A helical surface rich in alanine poses a chemical problem: its methyl groups offer little to grip, and a partner must cover them while accommodating the polar and charged side chains nearby. The site here, on an RCK N-terminal domain-containing protein from Nitrobacteraceae, is such a surface, and the binder is a helical miniprotein of 89 residues. All structures and outcomes below are computed rather than measured, so experiments might tell a different story.

Target sequence: MIVTEVQDQAIAARIALIVGADRFDQLFQAVRFDELDGDILYVYARDEDSAAEMEDEFALHISIVASKILDRQINVVLVLPRQLMKSDL

Starting binder: MSEEERVERLKEEIIKIANEVLKESNLSAYQKGVLMFIVLDFLEEMEEPEDVEGFIEELEEKKKKVEDEEFKRVIEEFRERLIELIASQ

Co-folded model of the target and the binder:
């Protein structure tokens, strides 16, 4: 399923409240919660370092928040840099 | 059109306005997330078109608690656009 813009905003908003201003601004700038394929949530972060840290530190938080908002079971959160998303260049 | 349809259209317009105001702002990703949380939380409780008037008043109260001048400006701009929205209904 494709995560809608409103769903993406809802997930981001709840994550912001959980992680706080400094961590959210450091890691979740320009984040996109993009697609749920089976039980795998695809998340796109600003760059490779943000993606790695987000996956390492917050995959469980993301899965819990996104599962509630999407009303779907999420077992895997895969965080990739935005360069692997559809290019708008 | 039914009141339910009018409420749904207002919710869509409110989200659109919020996104426009946030896109044109200098807010951090966290601050944008906080405003969107406030908006989405209101929309979950919104039952009637008249509920927007109360939300406009709440935004004024929330603005008073904000110390950041850009965030205050953004809340006020959003509030003004909501006033214009209900005036056009």
């Amino acid at each position: 399923m494709i995560v809608t813009e409103v769903q993406d905003q809802a997930i981001a908003a709840r994550i912001a409240l959980i992680v706080g201003a400094d961590r959210f601004d450091q890691l979740f700038q320009a984040v996109r919660f993009d697609e749920l394929d089976g039980d795998i949530l695809y998340v796109y972060a600003r760059d490779e370092d943000s993606a790695a840290e987000m996956e390492d530190e917050f995959a469980l938080h993301i899965s819990i928040v996104a599962s509630k908002i999407l009303d779907r079971q999420i077992n895997v959160v895969l965080v990739l840099p935005r360069q692997l998303m559809k290019s708008d260049l | 059109m039914s009141e339910e349809e009018r409420v749904e259209r207002l919710k869509e317009e409110i989200i659109k306005i919020a996104n426009e105001v946030l896109k044109e702002s200098n807010l951090s990703a966290y601050q944008k997330g906080v405003l969107m949380f406030i908006v989405l939380d209101f929309l979950e409780e919104m039952e009637e078109p008249e509920d927007v008037e109360g939300f406009i008043e709440e935004l004024e109260e929330k603005k008073k608690k904000v110390e950041d001048e850009e965030f205050k400006r953004v809340i006020e701009e959003f509030r003004e656009r909501l006033i214009e929205l209900i005036a056009s209904q």

The starting binder's second helix supplies most of the interface, laying Ala29, Tyr30, Met36, Phe37 and Leu40 along the target. Its first helix adds Ile15 and Asn19. Each round mutates the template, meaning the best design so far, and is judged against it.

## Round 1: positions 36 and 44

Alanine in place of Met36, with methionine in place of Glu44, reduces predicted binding. In the template, Met36 rests on the target's Gln9 and Glu44 grazes its Arg14; the variant has no reliable pose. Lost packing or the loss of an acid near arginine could be responsible. Neither mutation is kept.

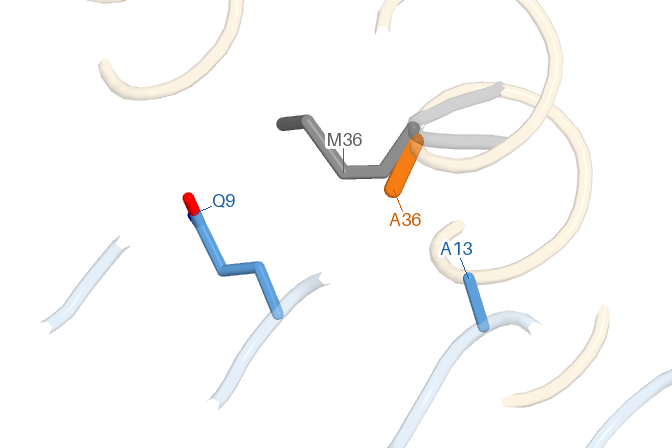
Alanine in place of Met36 near the target's Gln9 and Ala13, overlaid on the template's pose, with the old side chain gray, the new one orange and target residues blue. Each close-up shows one of several predicted models, with close polar atoms joined by dashes; the text follows the consensus of the predictions, so the two can differ.

## Round 2: position 40

Glutamate in place of Leu40 is predicted to be harmful. Leucine covers the target's Ala10, whereas the glutamate variant cannot be placed with confidence. A methyl group offers a carboxylate no compensation for shedding water, which probably explains the result. Leucine stays.

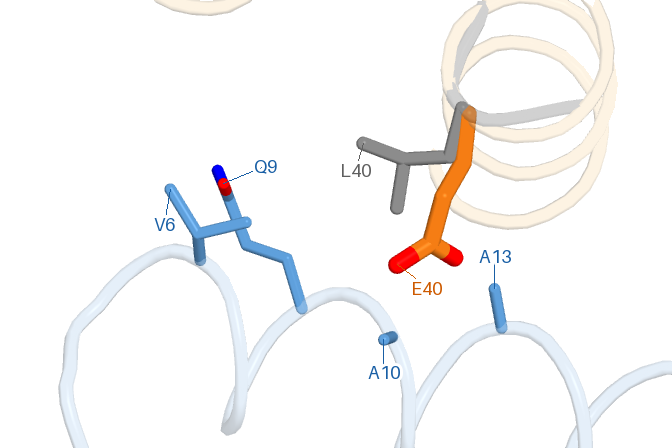
Glutamate in place of Leu40, overlaid on the template's pose beside the target's Val6, Gln9, Ala10 and Ala13.

## Round 3: positions 69 and 86

With proline in place of Glu69 and alanine in place of Ile86, the design is superior by the score. Both positions lie in the binder's fourth helix and make no lasting contact with the target, before or after. The contacts therefore do not explain the gain, and an effect on the binder's own fold is only a guess. Both mutations enter the template.

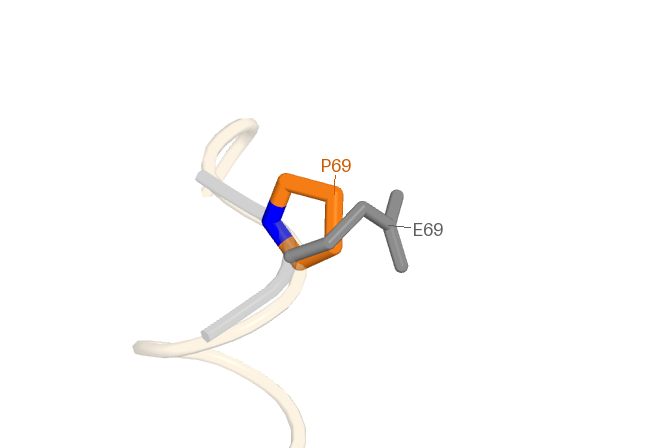
Proline in place of Glu69, with no target residue near enough to be drawn.

## Round 4: positions 29 and 40

Phenylalanine in place of Ala29 and tyrosine in place of Leu40 make a much poorer predicted binder. Ala29 sits against the target's Phe24 and hydrogen-bonds through its backbone to Asp25, while Leu40 lies on the target's Gln9 and Ala10. The variant's position is uncertain. A ring may crowd the space at 29, or a hydroxyl may be poorly accommodated at 40. The pair is dropped.

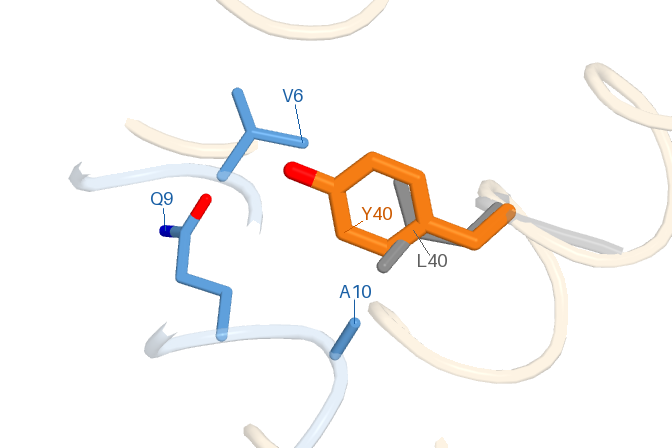
Tyrosine in place of Leu40, overlaid on the template's pose near the target's Val6, Gln9 and Ala10.

## Round 5: positions 15 and 28

Valine in place of both Ile15 and Ser28 is predicted to be severely damaging. Ile15 only brushes the target's Val6 and Gln9, but Ser28, in the loop before the second helix, hydrogen-bonds to the target's Asp25. No dependable pose remains. Valine lacks serine's hydroxyl, a plausible cause, although the shortening at 15 may contribute. The template stands.

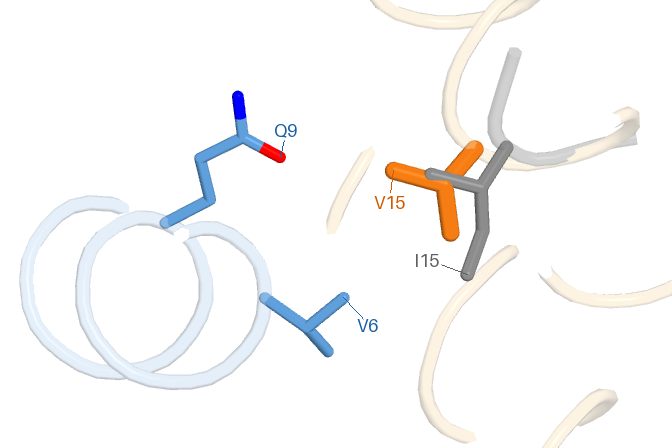
Valine in place of Ile15, beside the target's Val6 and Gln9.

## Round 6: position 19

Alanine in place of Asn19 sharply reduces predicted binding. The asparagine reaches from the first helix to hydrogen-bond with the target's Gln9, and without it the complex is poorly defined. Two amides can pair as donor and acceptor, which a methyl group cannot do, so this bond likely helps locate the binder. Asn19 is retained.

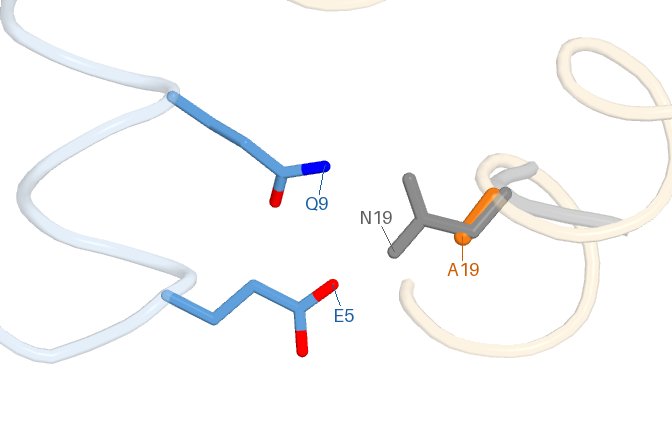
Alanine in place of Asn19, overlaid on the template's pose near the target's Glu5 and Gln9.

## Round 7: positions 15 and 37

The variant with leucine in place of Ile15 and arginine in place of Phe37 is far inferior by the score. Ile15 makes only glancing contact, while Phe37 spreads over the target's Ala13, Arg14 and Leu17. The variant finds no convincing placement. A positive charge on nonpolar surface beside the target's own arginine seems the likelier problem, but neither mutation is tested alone. Both are discarded.

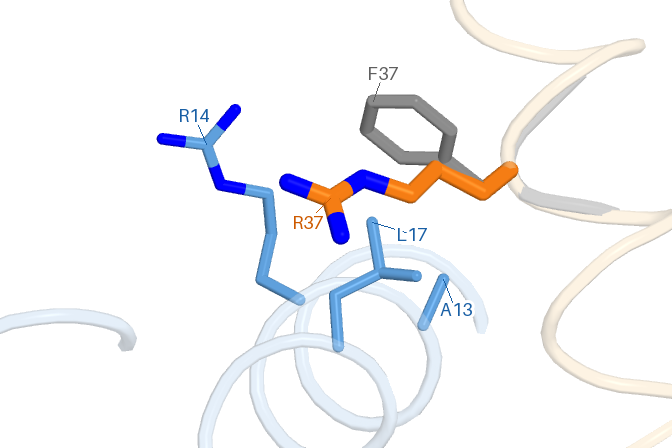
Arginine in place of Phe37, overlaid on the template's pose against the target's Ala13, Arg14 and Leu17.

## Round 8: position 30

Leucine in place of Tyr30 is predicted to be very harmful. Tyrosine lies across the target's Ala16, Gly20, Ala21 and Phe24, and its backbone hydrogen-bonds to Asp25. With leucine, the docking becomes uncertain. Glycine and alanines leave a shallow surface that a flat ring can cover, and a shorter, branched hydrocarbon apparently cannot substitute. Tyrosine stays.

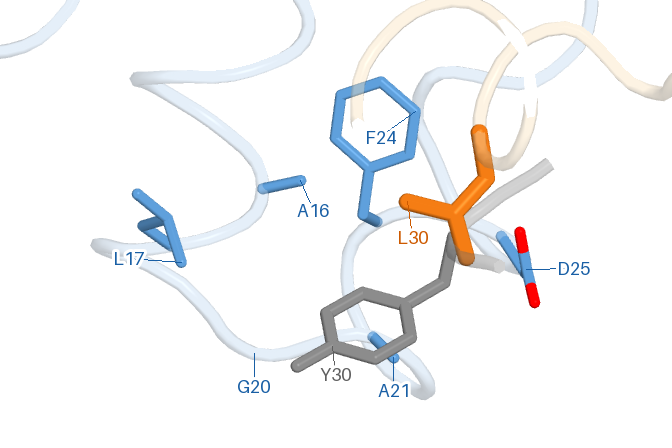
Leucine in place of Tyr30, near the target's Ala16, Gly20, Ala21, Phe24 and Asp25.

## Round 9: positions 30 and 33

Predicted binding is greatly reduced by asparagine in place of Tyr30 together with tyrosine in place of Gly33. The ring covering the target's Ala16 to Phe24 patch disappears, and a ring appears a turn later, where glycine just reaches the target's Ala13. No trustworthy pose results. Losing Tyr30 may be enough to explain this, so the effect at 33 is unresolved. Neither is adopted.

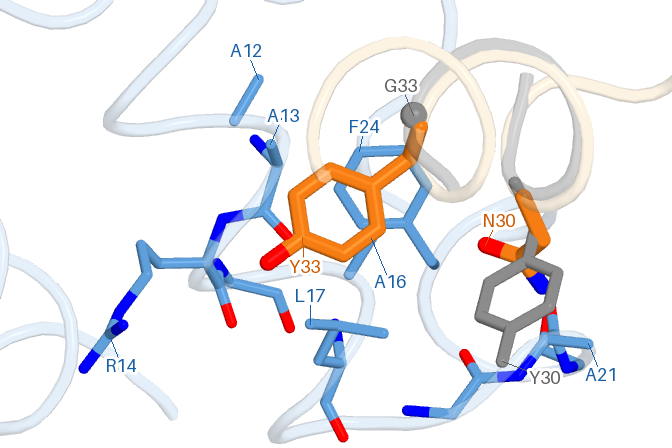
Asparagine in place of Tyr30 and tyrosine in place of Gly33, overlaid on the template's pose near the target's Ala13, Ala16, Gly20, Ala21 and Phe24.

## Round 10: position 40

Phenylalanine in place of Leu40 is predicted to be highly advantageous. Leucine contacts the target's Gln9 and Ala10; the ring keeps these and extends to Val6. Elsewhere, the binder's Met36 loses its packing on the target's Gln9, and Phe37 its packing on Ala13. Broader nonpolar coverage at 40 appears to outweigh those losses. The tyrosine of round 4 may have suffered from its hydroxyl or from the accompanying mutation. Phe40 joins the template.

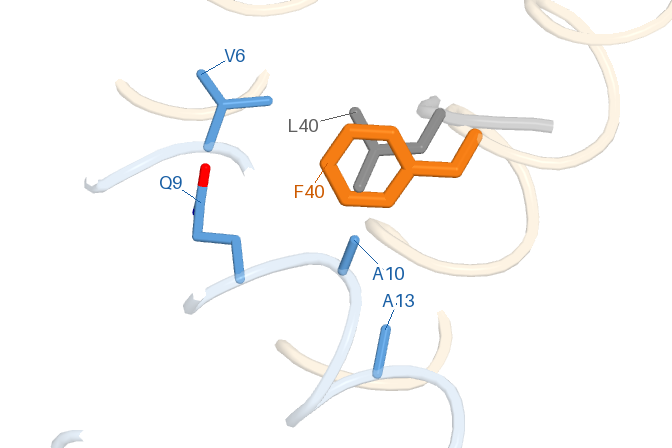
Phenylalanine in place of Leu40, beside the target's Val6, Gln9, Ala10 and Ala13.

## Round 11: position 30

Glutamine in place of Tyr30 gives a far poorer predicted binder. The template's ring spans the target's Ala16, Gly20, Ala21 and Phe24, while the variant has no well-defined pose. A flexible amide fails as leucine did, suggesting that the ring's shape matters more than polarity or hydrophobicity alone. The template is unchanged.

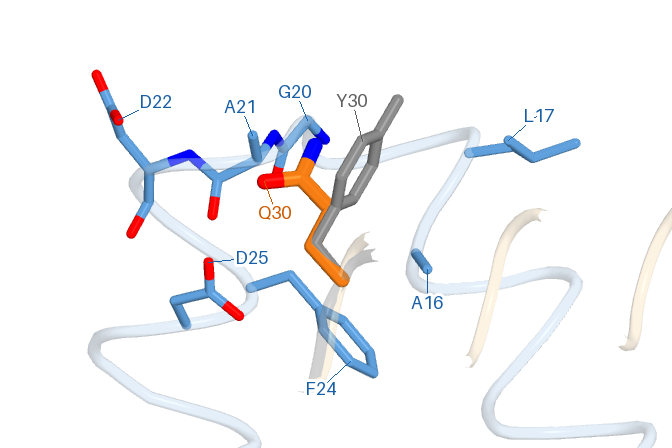
Glutamine in place of Tyr30, overlaid on the template's pose near the target's Ala16, Gly20, Ala21 and Phe24.

## Round 12: positions 19 and 37

Threonine in place of Asn19, combined with lysine in place of Phe37, is predicted to be strongly damaging. Asn19 bonds to the target's Gln9 and Phe37 leans on its Arg14 and Leu17; the variant cannot be reliably positioned. Threonine may be too short to reach Gln9, and lysine brings like charge toward Arg14. Either could suffice, and both are set aside.

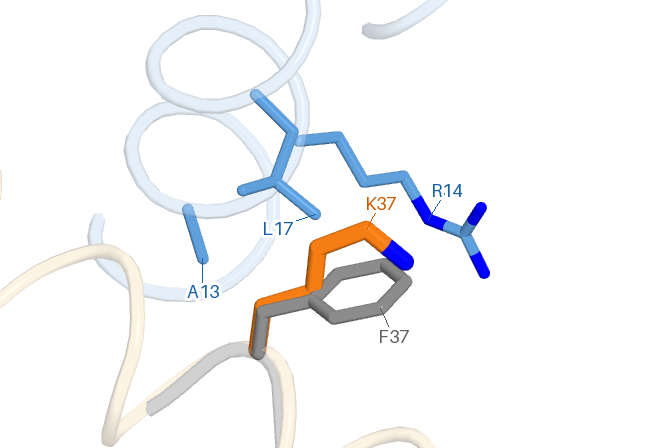
Lysine in place of Phe37, overlaid on the template's pose by the target's Ala13, Arg14 and Leu17.

## Round 13: positions 36 and 37

With tyrosine in place of Met36 and methionine in place of Phe37, the design is markedly inferior by the score. Met36 now only skims the target's Gln9 and Ala13, while Phe37 covers Arg14 and Leu17. Moving the ring one position earlier leaves the pose in doubt. Tyrosine may crowd the interface, or flexible methionine may cover Leu17 poorly. Neither carries forward.

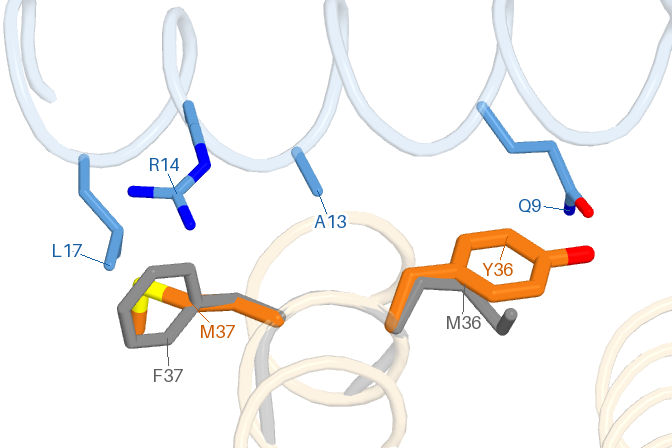
Tyrosine in place of Met36 and methionine in place of Phe37, overlaid on the template's pose near the target's Gln9, Ala13, Arg14 and Leu17.

## Round 14: positions 36 and 40

Phenylalanine in place of Met36 and alanine in place of Phe40 greatly reduce predicted binding. The ring over the target's Val6, Gln9 and Ala10 shrinks to a methyl group, and no credible complex emerges. A ring at the lightly engaged position 36 evidently does not compensate, and may itself interfere. The template keeps Met36 and Phe40.

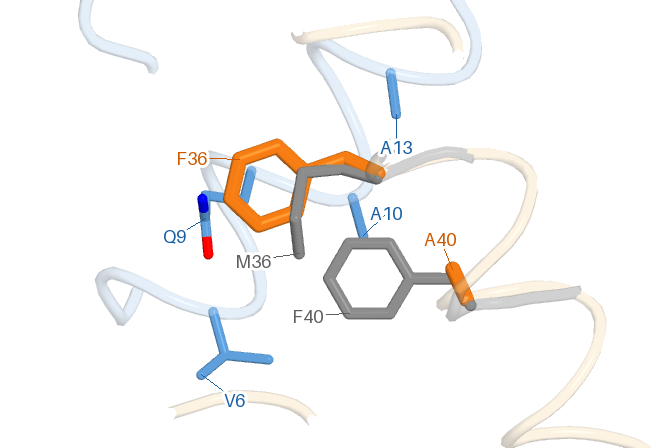
Phenylalanine in place of Met36 and alanine in place of Phe40, overlaid on the template's pose near the target's Val6, Gln9, Ala10 and Ala13.

## Round 15: position 37

Tyrosine in place of Phe37 is predicted to be tolerated, with essentially no change. Both rings rest on the target's Arg14 and Leu17. The shared aromatic face probably does the work, and the hydroxyl brings no evident benefit or penalty. With no gain, phenylalanine remains.

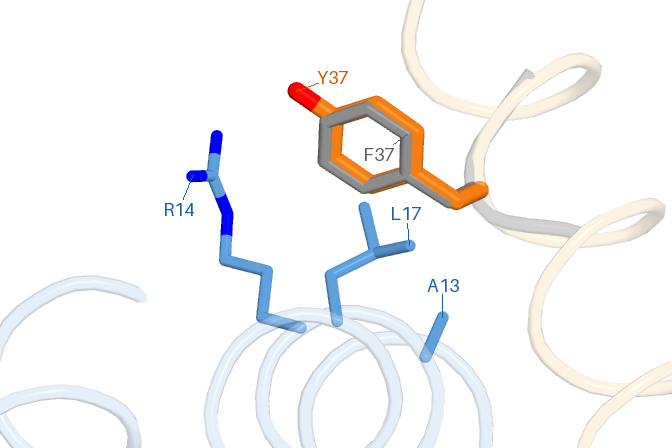
Tyrosine in place of Phe37, against the target's Ala13, Arg14 and Leu17.

## Round 16: positions 40 and 86

Leucine in place of Phe40 and isoleucine in place of Ala86, both starting residues, yield a much poorer predicted binder. Leucine keeps contact with the target's Gln9 and Ala10 but gives up Val6, and the binder's Met36 settles back onto Gln9. Position 86 stays off the interface. This mirrors round 10 and points to the lost ring, though a contribution from 86 is possible. Both reversions are rejected.

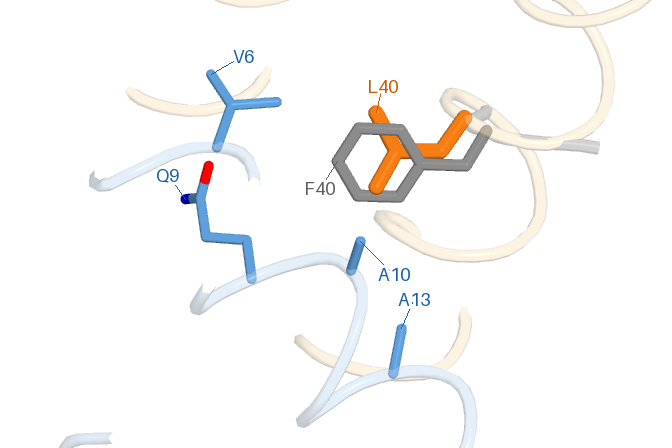
Leucine in place of Phe40, beside the target's Val6, Gln9, Ala10 and Ala13.

## Round 17: positions 30 and 37

Isoleucine in place of Tyr30, alongside tryptophan in place of Phe37, is predicted to be very damaging. The template's rings cover the target's Ala16 to Phe24 patch and its Arg14 and Leu17, respectively; the variant has no secure placement. Isoleucine fits the pattern of nonaromatic residues faring badly at 30, so little can be concluded about tryptophan. The template holds.

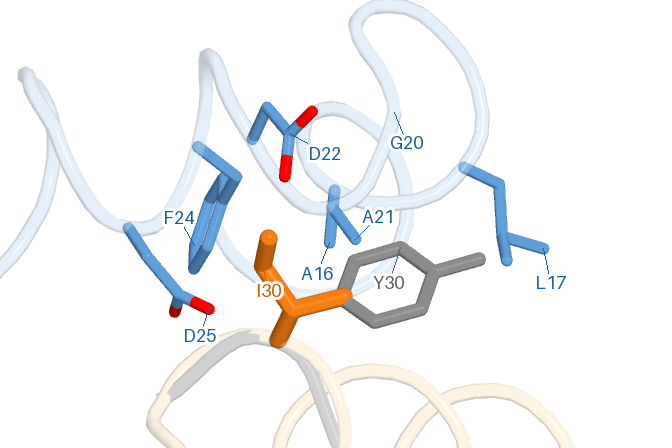
Isoleucine in place of Tyr30, overlaid on the template's pose near the target's Ala16, Gly20, Ala21 and Phe24.

## Round 18: positions 19 and 36

Predicted binding is heavily reduced with arginine in place of Asn19 and valine in place of Met36. Asn19 hydrogen-bonds to the target's Gln9, Met36 lightly touches Gln9 and Ala13, and the variant's pose is unresolved. Arginine can donate hydrogen bonds but may be too long for this one, and valine is less suited to a helix than methionine. The effects cannot be separated, and neither is kept.

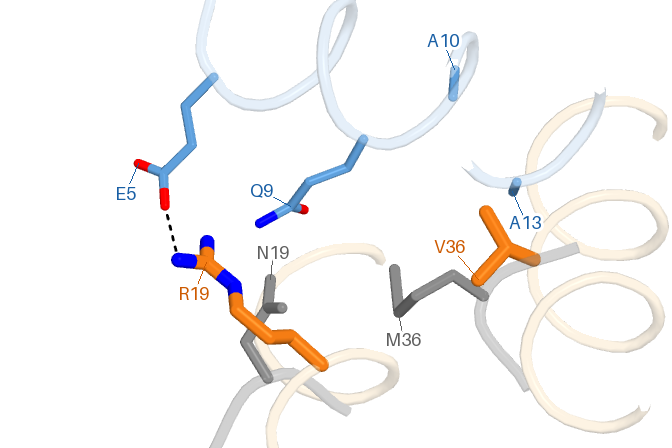
Arginine in place of Asn19 and valine in place of Met36, near the target's Glu5, Gln9, Ala10 and Ala13.

## Round 19: positions 12 and 33

Aspartate in place of Glu12 and asparagine in place of Gly33 improve predicted binding. Position 12, in the first helix, makes no steady contact with either acid. Gly33 barely reaches the target's Ala13 and Ala16, whereas asparagine nestles against Ala12, Ala13 and Phe24 and hydrogen-bonds to the backbone of Ala13. The binder's Phe37 also regains its packing on that alanine. A compact amide filling a gap is a plausible explanation, although it is not tested apart from Asp12. Both mutations are carried forward.

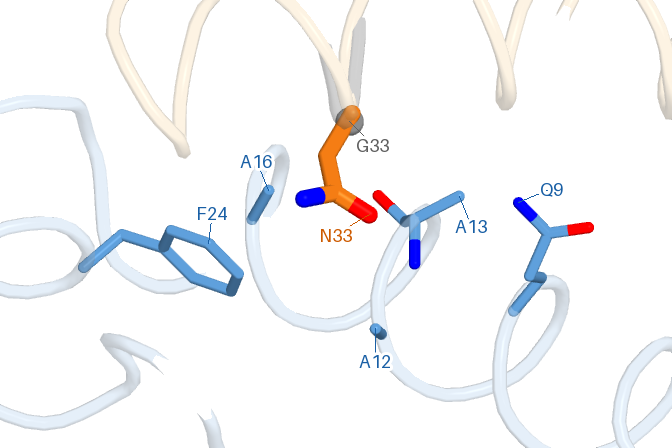
Asparagine in place of Gly33, among the target's Gln9, Ala12, Ala13, Ala16 and Phe24.

## The resulting design

The best design overall comes from round 19 and differs from the start by Asp12, Asn33, Phe40, Pro69 and Ala86. It is a far better predicted binder than the start, with a confidently modelled interface.

Final binder: MSEEERVERLKDEIIKIANEVLKESNLSAYQKNVLMFIVFDFLEEMEEPEDVEGFIEELEEKKKKVEDPEFKRVIEEFRERLIELAASQ

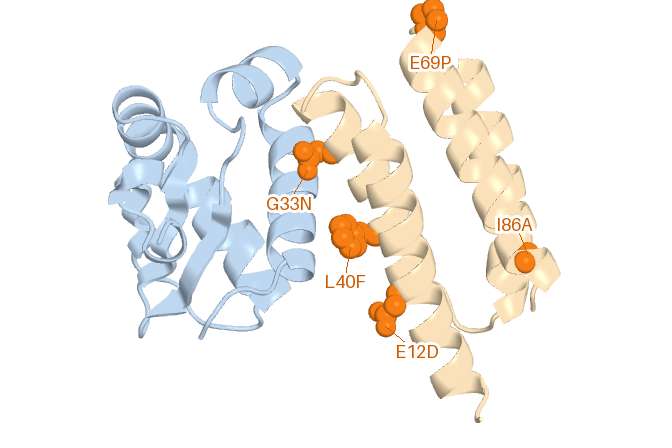
The whole final complex, with the target pale blue, the binder pale orange and side chains that differ from the start shown as orange spheres.

## What this target wants

The predictions favor a row of aromatic rings along the binder's second helix. Tyr30 covers the target's Ala16, Gly20, Ala21 and Phe24. Phenylalanine or tyrosine at 37 lies on the target's Arg14 and Leu17. Phe40 spans the target's Val6, Gln9 and Ala10, and is the one mutation shown to help on its own.

Around these rings, the predictions favor well-placed polar groups. The binder's Asn19 pairs with the target's Gln9, and Asn33 appears to suit the space by the target's Ala13 and its backbone. The backbones of the binder's Ala29 and Tyr30 bond to the target's Asp25, with Ser28 a possible further anchor. In the final model, the binder's Glu44 also forms a salt bridge with the target's Arg14, and Ile15 rests on the target's Val6.

The clearest things to avoid, by these predictions, are replacing the ring at 30 with an aliphatic or amide side chain, removing the amide at 19, and putting an acid at 40. Positive charge at 37 and bulky rings at 29, 33 or 36 are also suspect, though each appears only alongside another mutation.